# Fitting a nanobody to a DUF6894 protein

The target is a DUF6894 domain-containing protein from Rhizobium radiobacter, possibly represented here by a single domain. The site studied spans strands and neighbouring loops.

Target sequence: MPRYYFHVRDAEGLSVDFEGAEFACDDQACHEARQAAKEMLAEKILRDELLDSAQFEVVRADGALVARIPLMSVMRFRIAITQRFDDRD

Starting nanobody: QVQLQESGGGLVQAGGSLRLSCAASGTTFSNLAMGWYRQAPGKERELVAGITTTGRTTYADSVKSRFTISRDNAKNTVYLQMNSLKPEDTAVYYCAAIYSEDPTPRYWGQGTQVTVSS

Structure prediction before any mutation:
């Protein structure tokens, strides 16, 4: 099974995946990256961290760039603003 | 293109210590993330330790409290300090480099033998 590396690029730079993991094909590796992205975003929300423009860079061990997957691309949402009502004049 | 040369391997008794060095040339070292991997006979190459361009480290569970990876950008060198060595640490140790700007290729040294006798 091919080995894939799941690097994360954000505003601070590249977080290198030194170990990687084996998957049967590129589609399975990308599915795993999307699942990992969901977990990372959930953790950031729980810690009140900024959800910036981080992305996975999925690389196959033979040197092929398989995909760039923005973490935010796994989100499904609609936006509504919280209204605060202030007593002051 | 980056070139990597490991050194510092050898024969050591269990409980002993050894320090591996990997000198990098042919590129700006501060742009390299560096790793140490090892391969024992009949086994697949496995991660031992890694260090990013900013100095963040990661370790295999089997070596975590015993080994320390470090880098000296002035000397273009990454180190692996190996303490409390065990016979199971016997392997060929490989240095690896990954460009932060383009992590697609991974570059390897020739390896250095570490043998831990009981």
């Amino acid at each position: 099974m091919p080995r894939y590396y799941f690097h994360v690029r954000d505003a601070e730079g590249l977080s290198v995946d030194f170990e990687g993991a084996e998957f049967a094909c590129d589609d399975q590796a990308c599915h795993e990256a999307r699942q990992a992205a969901k977990e990372m975003l959930a953790e950031k929300i729980l810690r009140d961290e900024l959800l910036d423009s981080a992305q996975f860079e999925v690389v196959r061990a033979d040197g092929a760039l398989v995909a760039r997957i923005p973490l935010m691309s796994v989100m499904r949402f609609r936006i509504a603003i919280t209204q605060r009502f202030d007593d002051r004049d | 293109q980056v070139q990597l040369q490991e050194s510092g391997g050898g024969l050591v008794q269990a409980g002993g210590s050894l320090r591996l060095s990997c000198a990098a040339s042919g590129t700006t070292f501060s742009n390299l993330a560096m790793g140490w991997y090892r391969q024992a006979p009949g086994k697949e190459r496995e991660l031992v330790a890694g260090i990013t361009t900013t100095g963040r480290t990661t370790y295999a569970d089997s070596v975590k409290s015993r080994f320390t990876i470090s880098r000296d950008n002035a000397k273009n060198t990454v180190y692996l300090q190996m303490n409390s060595l065990k016979p199971e640490d016997t392997a060929v140790y490989y240095c690896a480099a990954i460009y932060s700007e383009d992590p697609t290729p991974r570059y390897w040294g020739q390896g250095t033998q570490v043998t831990v006798s009981s």

All structures and binding outcomes here are predictions, with no experimental measurements behind them. Residues are numbered sequentially along each chain, not by an antibody scheme. Each step makes substitutions in the parent, the best binder so far.

## CDR loops around target Phe18

Step 1. What follows from changing isoleucine 98 to leucine and proline 103 to aspartate, both in CDR3?

Result: The variant is far less likely to bind, by the model. In the parent, Ile98 rests against target Phe18, and Pro103 against target His7 and Leu14. The variant has no reliable placement. A charge beside the target's leucine may be costly, but the altered branching at 98 could also matter.

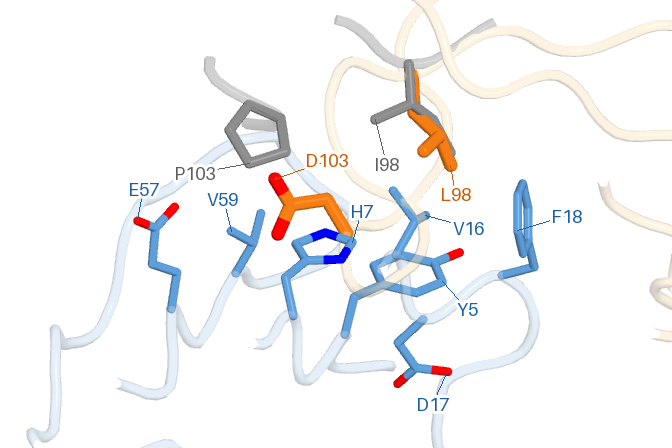
Leu98 and Asp103 are overlaid on the parent's pose near target His7, Val16 and Phe18, with old side chains gray, new ones orange and target residues blue. These views use one predicted model apiece and draw its polar contacts as dashes; some don't hold up in repeat predictions, and the text doesn't count them.

Step 2. How does CDR2 respond to changing glycine 50 to aspartate and arginine 56 to aspartate?

Result: Predicted binding becomes much less likely. The parent's Gly50 only grazes target Phe18, and its Arg56 has no consistent partner. No trustworthy complex emerges, perhaps because added negative charge suits neither that ring nor an already acidic site.

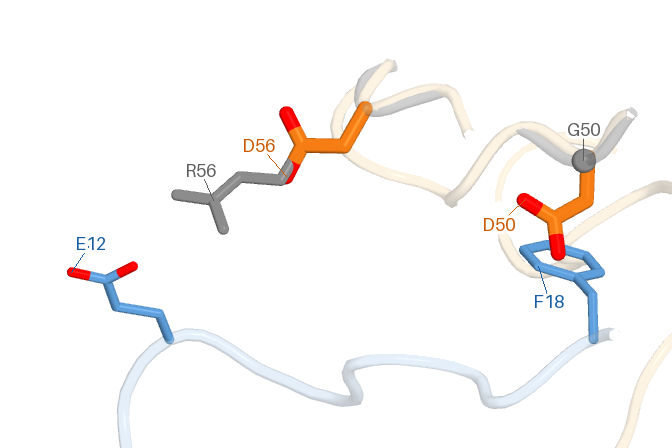
Asp50 and Asp56 are laid onto the parent's pose, with target Glu12 and Phe18.

Step 3. What about methionine 34 to glutamate in CDR1, with glycine 50 to proline in CDR2?

Result: The model makes this pair far less likely to bind. Both original residues merely brush target Phe18, and the variant's position is uncertain, so contacts explain little. Glutamate at a typically buried position, or proline's restricted backbone, might disturb the nanobody itself.

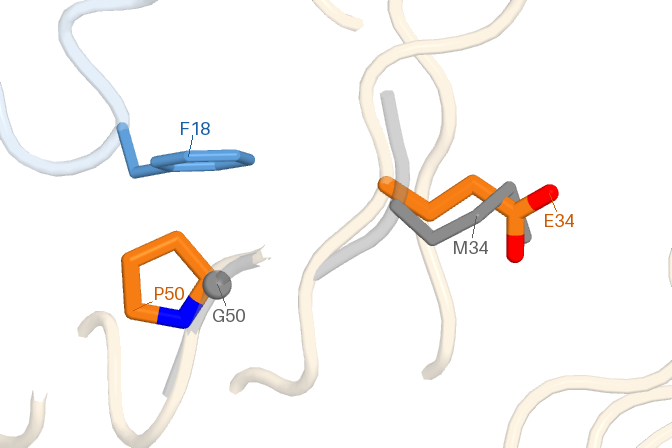
Glu34 and Pro50 are superimposed on the parent's pose beside target Phe18.

## CDR3 facing target Tyr5 and Val59

Step 4. What happens on changing threonine 104 to histidine and arginine 106 to tyrosine?

Result: Binding is much less likely, by the model. The parent's Thr104 lies against target Val59 and Gly63. Its Arg106 leans on target Tyr5 and hydrogen bonds to it and to the backbone of target Asp17 and Phe18. Losing those bonds or crowding position 104 could be responsible, but there is no dependable pose to check.

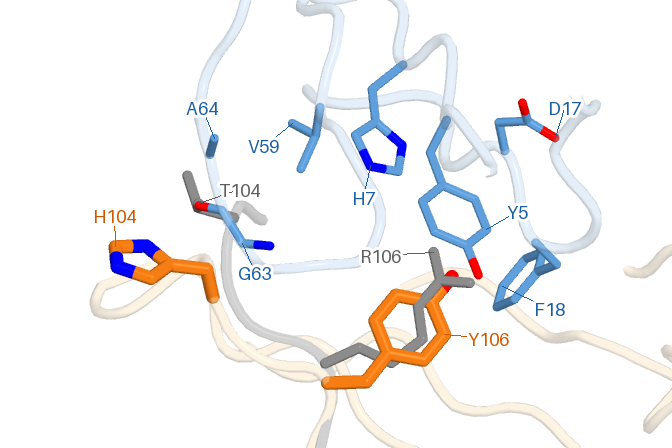
His104 and Tyr106 are overlaid on the parent's pose near target Tyr5, Phe18 and Val59.

Step 5. How does isoleucine 98 to leucine fare alongside threonine 104 to serine?

Result: This variant is predicted to be far less likely to bind, leaving the starting design as parent. The substitutions reshape the side chain meeting target Phe18 and remove a methyl group near target Val59 and Gly63. No convincing placement is found. Leu98 is shared with step 1, which makes it a suspect, though it is never tested alone.

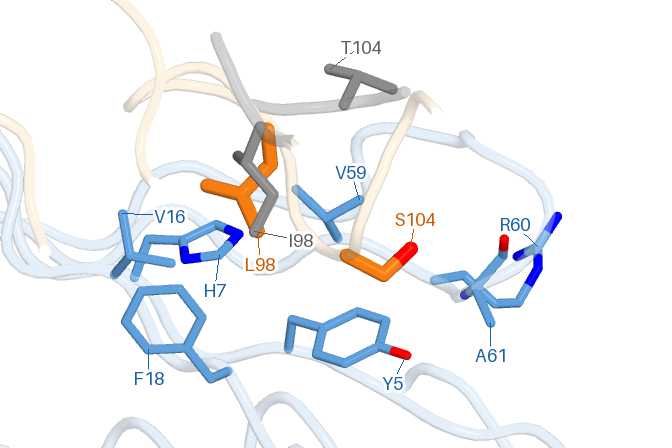
Leu98 and Ser104 are placed on the parent's pose, with target Val16, Phe18 and Val59.

Step 6. What if threonine 104 to serine accompanies arginine 106 to phenylalanine?

Result: The design is more likely to bind, by the model, and both substitutions are carried forward. Binder Phe106 gives up arginine's hydrogen bonds and nestles against target Tyr5 and Phe18, while binder Ser104 only skims target Val59 and Gly63. The binder's Ile98 shifts from target Phe18 to Val16, and its Pro103 from target His7 to Leu65.

A nonpolar ring plausibly suits these aromatic neighbours. If so, the trouble in step 4 lies with His104 or the tyrosine hydroxyl, though neither is isolated.

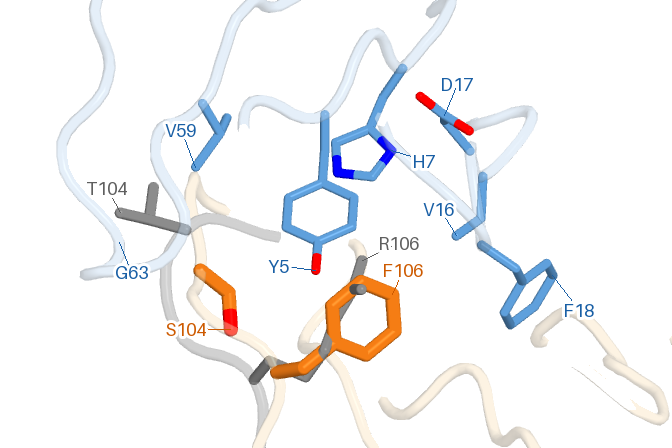
Ser104 and Phe106 appear with target Tyr5, Phe18, Val59 and Gly63.

## Around the backbone contact with target Arg9

Step 7. What comes of changing serine 100 to valine and phenylalanine 106 to valine in CDR3?

Result: The computed likelihood of binding falls sharply. Binder Val100 keeps serine's backbone hydrogen bond to target Arg9 and its contact with target Leu14. Binder Val106 still meets target Tyr5 but no longer reaches Phe18. Lost aromatic packing may outweigh the contacts gained by binder Ala33 and Thr52, although Val100 could contribute.

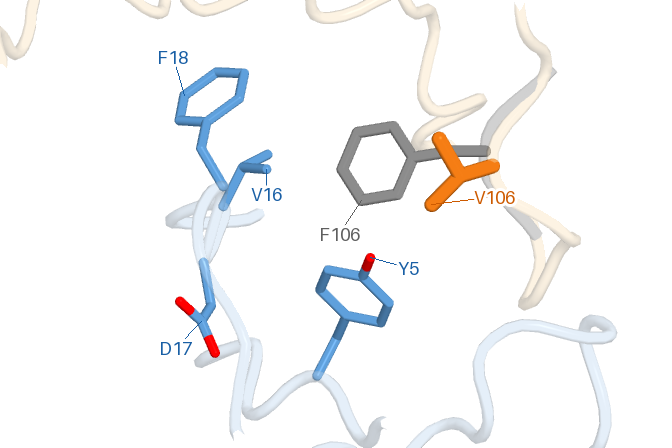
Val106 is shown with target Tyr5, Val16, Asp17 and Phe18.

Step 8. How does the loop take serine 100 to proline and proline 105 to tyrosine?

Result: The model judges it far less likely to bind. The parent's Ser100 engages target Arg9 and Leu14, and its Pro105 sits against target Asp62 and Gly63. The variant cannot be placed with confidence. Moving a proline may reshape CDR3, and tyrosine may be too bulky for that target loop.

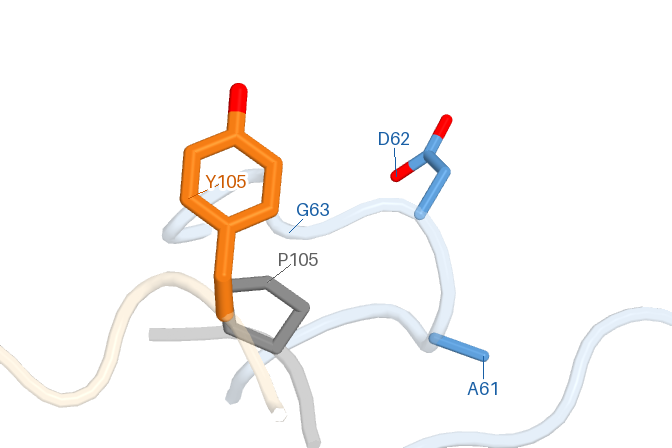
Tyr105 is drawn with target Ala61, Asp62 and Gly63.

Step 9. What is the effect of isoleucine 51 to phenylalanine in CDR2 and glutamate 101 to tyrosine in CDR3?

Result: Binding is predicted to be much less likely. Before and after, binder position 51 hardly reaches target Phe18, and position 101 hardly reaches target Arg9. Binder Phe106 even gains contact with target Val16, so the contacts do not explain the decline.

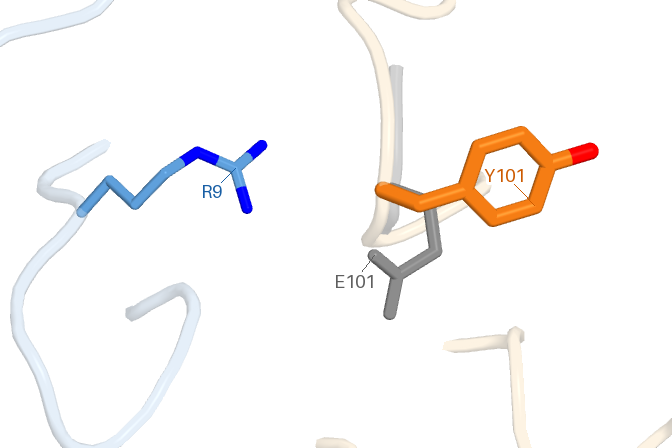
Tyr101 is shown near target Arg9.

## CDR2 and CDR3 along target Val16 and Val59

Step 10. What follows from threonine 52 to glutamine in CDR2 and proline 103 to valine in CDR3?

Result: By the model, this design is more likely to bind, and it becomes the parent. Where binder Thr52 only grazes target Leu14, Gln52 lies along target Ser15, Val16 and Phe18 and hydrogen bonds to the Val16 backbone. Binder Val103 keeps proline's contact with target Leu65 and adds Val59. The binder's Ala33 now meets target Val16 and Phe18, while its Thr58 leaves that ring. Glutamine's longer polar reach and valine's hydrophobic fit may both help.

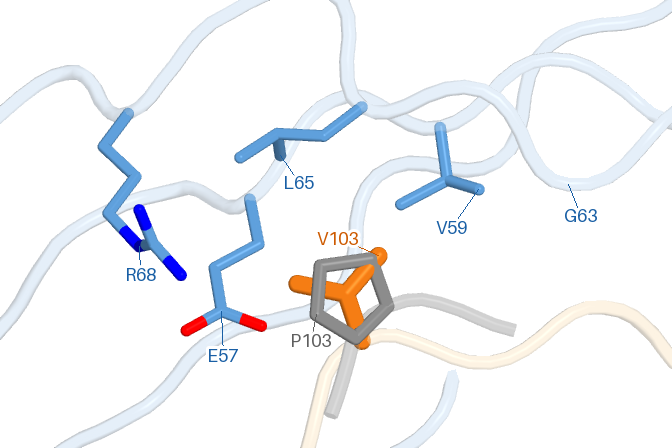
Val103 appears with target Glu57, Val59, Gly63 and Leu65.

Step 11. How do isoleucine 98 to arginine and valine 103 to alanine fare in CDR3?

Result: Together they make modelled binding far less likely. Binder Arg98 keeps isoleucine's contacts with target His7 and Val16 and adds a hydrogen bond to that histidine. However, binder Ala103 loses target Val59 and Leu65, and binder Ser100 loses target Arg9 and Leu14. The new bond apparently cannot offset a less closely seated loop.

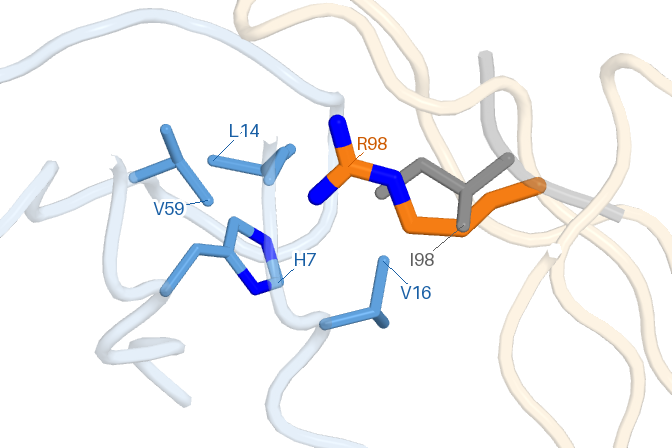
Arg98 is drawn among target His7, Leu14, Val16 and Val59.

Step 12. What about alanine 33 to proline in CDR1, with isoleucine 51 to phenylalanine in CDR2?

Result: The variant is much less likely to bind in the prediction. Binder Pro33 retains alanine's contact with target Val16 but loses Phe18, which position 51 still only brushes. Binder Leu47 also loses target Glu19. Phe51 recurs from step 9 and may crowd the nanobody's interior, but proline could share the blame.

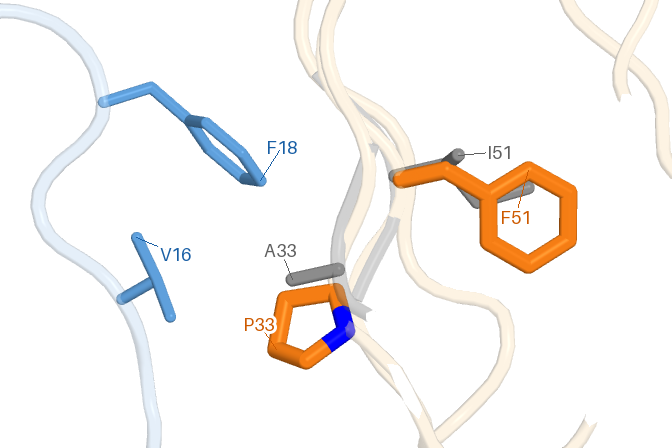
Pro33 and Phe51 are shown with target Val16 and Phe18.

Step 13. What happens with glutamine 52 to tyrosine and phenylalanine 106 to asparagine?

Result: The predicted chance of binding drops steeply. Both parent residues contact target Val16 and Phe18, and binder Phe106 also meets target Tyr5. The variant yields no reliable pose. Small, polar asparagine is probably a poor replacement for that ring, in keeping with step 7.

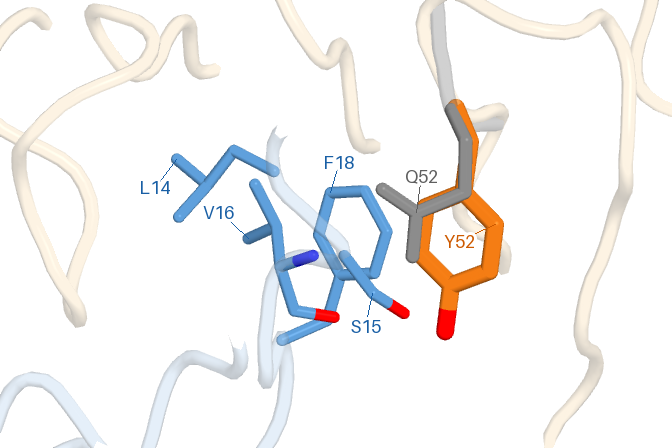
Tyr52 is overlaid on the parent's pose near target Leu14, Ser15, Val16 and Phe18.

Step 14. What if glutamine 52 to tyrosine is paired with valine 103 to isoleucine?

Result: The design is less likely to bind, by the model, though the drop is smaller than in step 13. Binder Tyr52 preserves glutamine's contacts, including the bond to the target backbone. Binder Ile103 keeps target Val59 and Leu65 and adds Glu57. The binder's Tyr37 and Thr58 gain packing against target Phe18, but its Ala33 loses target Val16 and Phe18. The larger side chains may shift the fit at CDR1's expense.

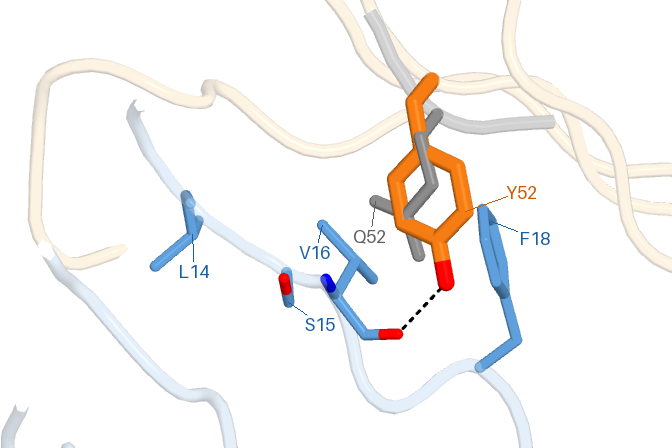
Tyr52 appears beside target Leu14, Ser15, Val16 and Phe18.

## The strand at target Leu14 and Ser15

Step 15. What comes of serine 100 to threonine and serine 104 to glycine in CDR3?

Result: The model finds binding more likely, and both substitutions are kept. Like serine, binder Thr100 bonds through its backbone to target Arg9 and touches target Leu14, while Gly104 remains marginal to the interface. Nearby, binder Glu101 gains a backbone hydrogen bond to target Arg9 and binder Val103 reaches target Leu14, although binder Gln52 loses target Phe18. Threonine's branching or glycine's flexibility may help the loop settle.

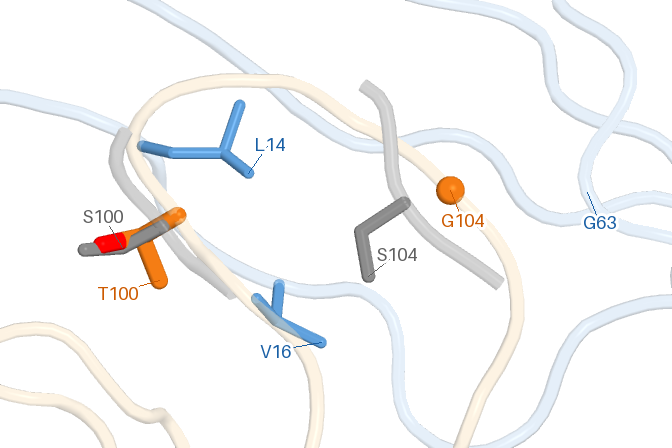
Thr100 and Gly104 are drawn with target Leu14, Val16 and Gly63.

Step 16. How do glutamine 52 to tryptophan and threonine 100 to methionine fare?

Result: They leave the design far less likely to bind, by the model. Binder Met100 retains threonine's contacts. Binder Trp52 touches target Val16 and Phe18 but loses target Ser15 and the bond to the Val16 backbone. Binder Arg56 also loses its hydrogen bond to target Ser15. This stretch seems to favor polar partners over added bulk, though the substitutions are not tested separately.

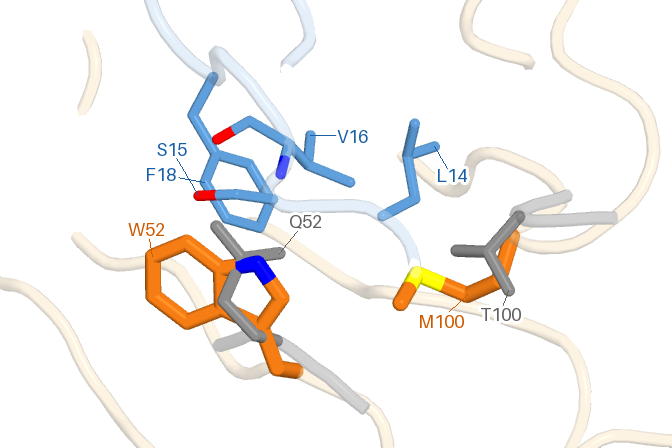
Trp52 and Met100 appear with target Leu14, Ser15, Val16 and Phe18.

## The whole interface

The best design comes from step 15 and is predicted to be far more likely to bind than the start. It carries threonine 52 to glutamine, serine 100 to threonine, proline 103 to valine, threonine 104 to glycine and arginine 106 to phenylalanine.

Final nanobody: QVQLQESGGGLVQAGGSLRLSCAASGTTFSNLAMGWYRQAPGKERELVAGIQTTGRTTYADSVKSRFTISRDNAKNTVYLQMNSLKPEDTAVYYCAAIYTEDVGPFYWGQGTQVTVSS

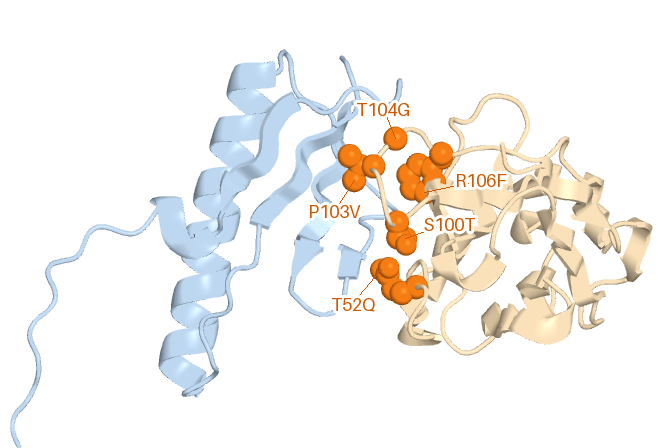
The final complex shows the target in pale blue and the binder in pale orange, with side chains that differ from the start as orange spheres.

## What the target wants from a binder

The predictions favor nonpolar cover for target Val16 and Phe18, shared among binder Ala33, Leu47, Ile98 and Phe106, whose ring also meets target Tyr5. They favor a compact hydrophobic residue at binder position 103, where valine meets target His7, Leu14 and Val59, followed by a small residue at 104 and the retained Pro105.

The favored polar contacts mostly involve backbone. Binder Gln52 and framework Tyr37 bond to the main chain of target Val16 and Phe18, respectively, while the backbones of binder Thr100 and Glu101 engage target Arg9. Binder Arg56 adds a bond to target Ser15.

Because substitutions come in pairs, individual preferences remain inferences. With that limit, the predictions argue against new acidic residues near this site, new prolines in the binding loops, replacing Ile98, aromatic bulk at binder positions 51 and 52, and small side chains at 106.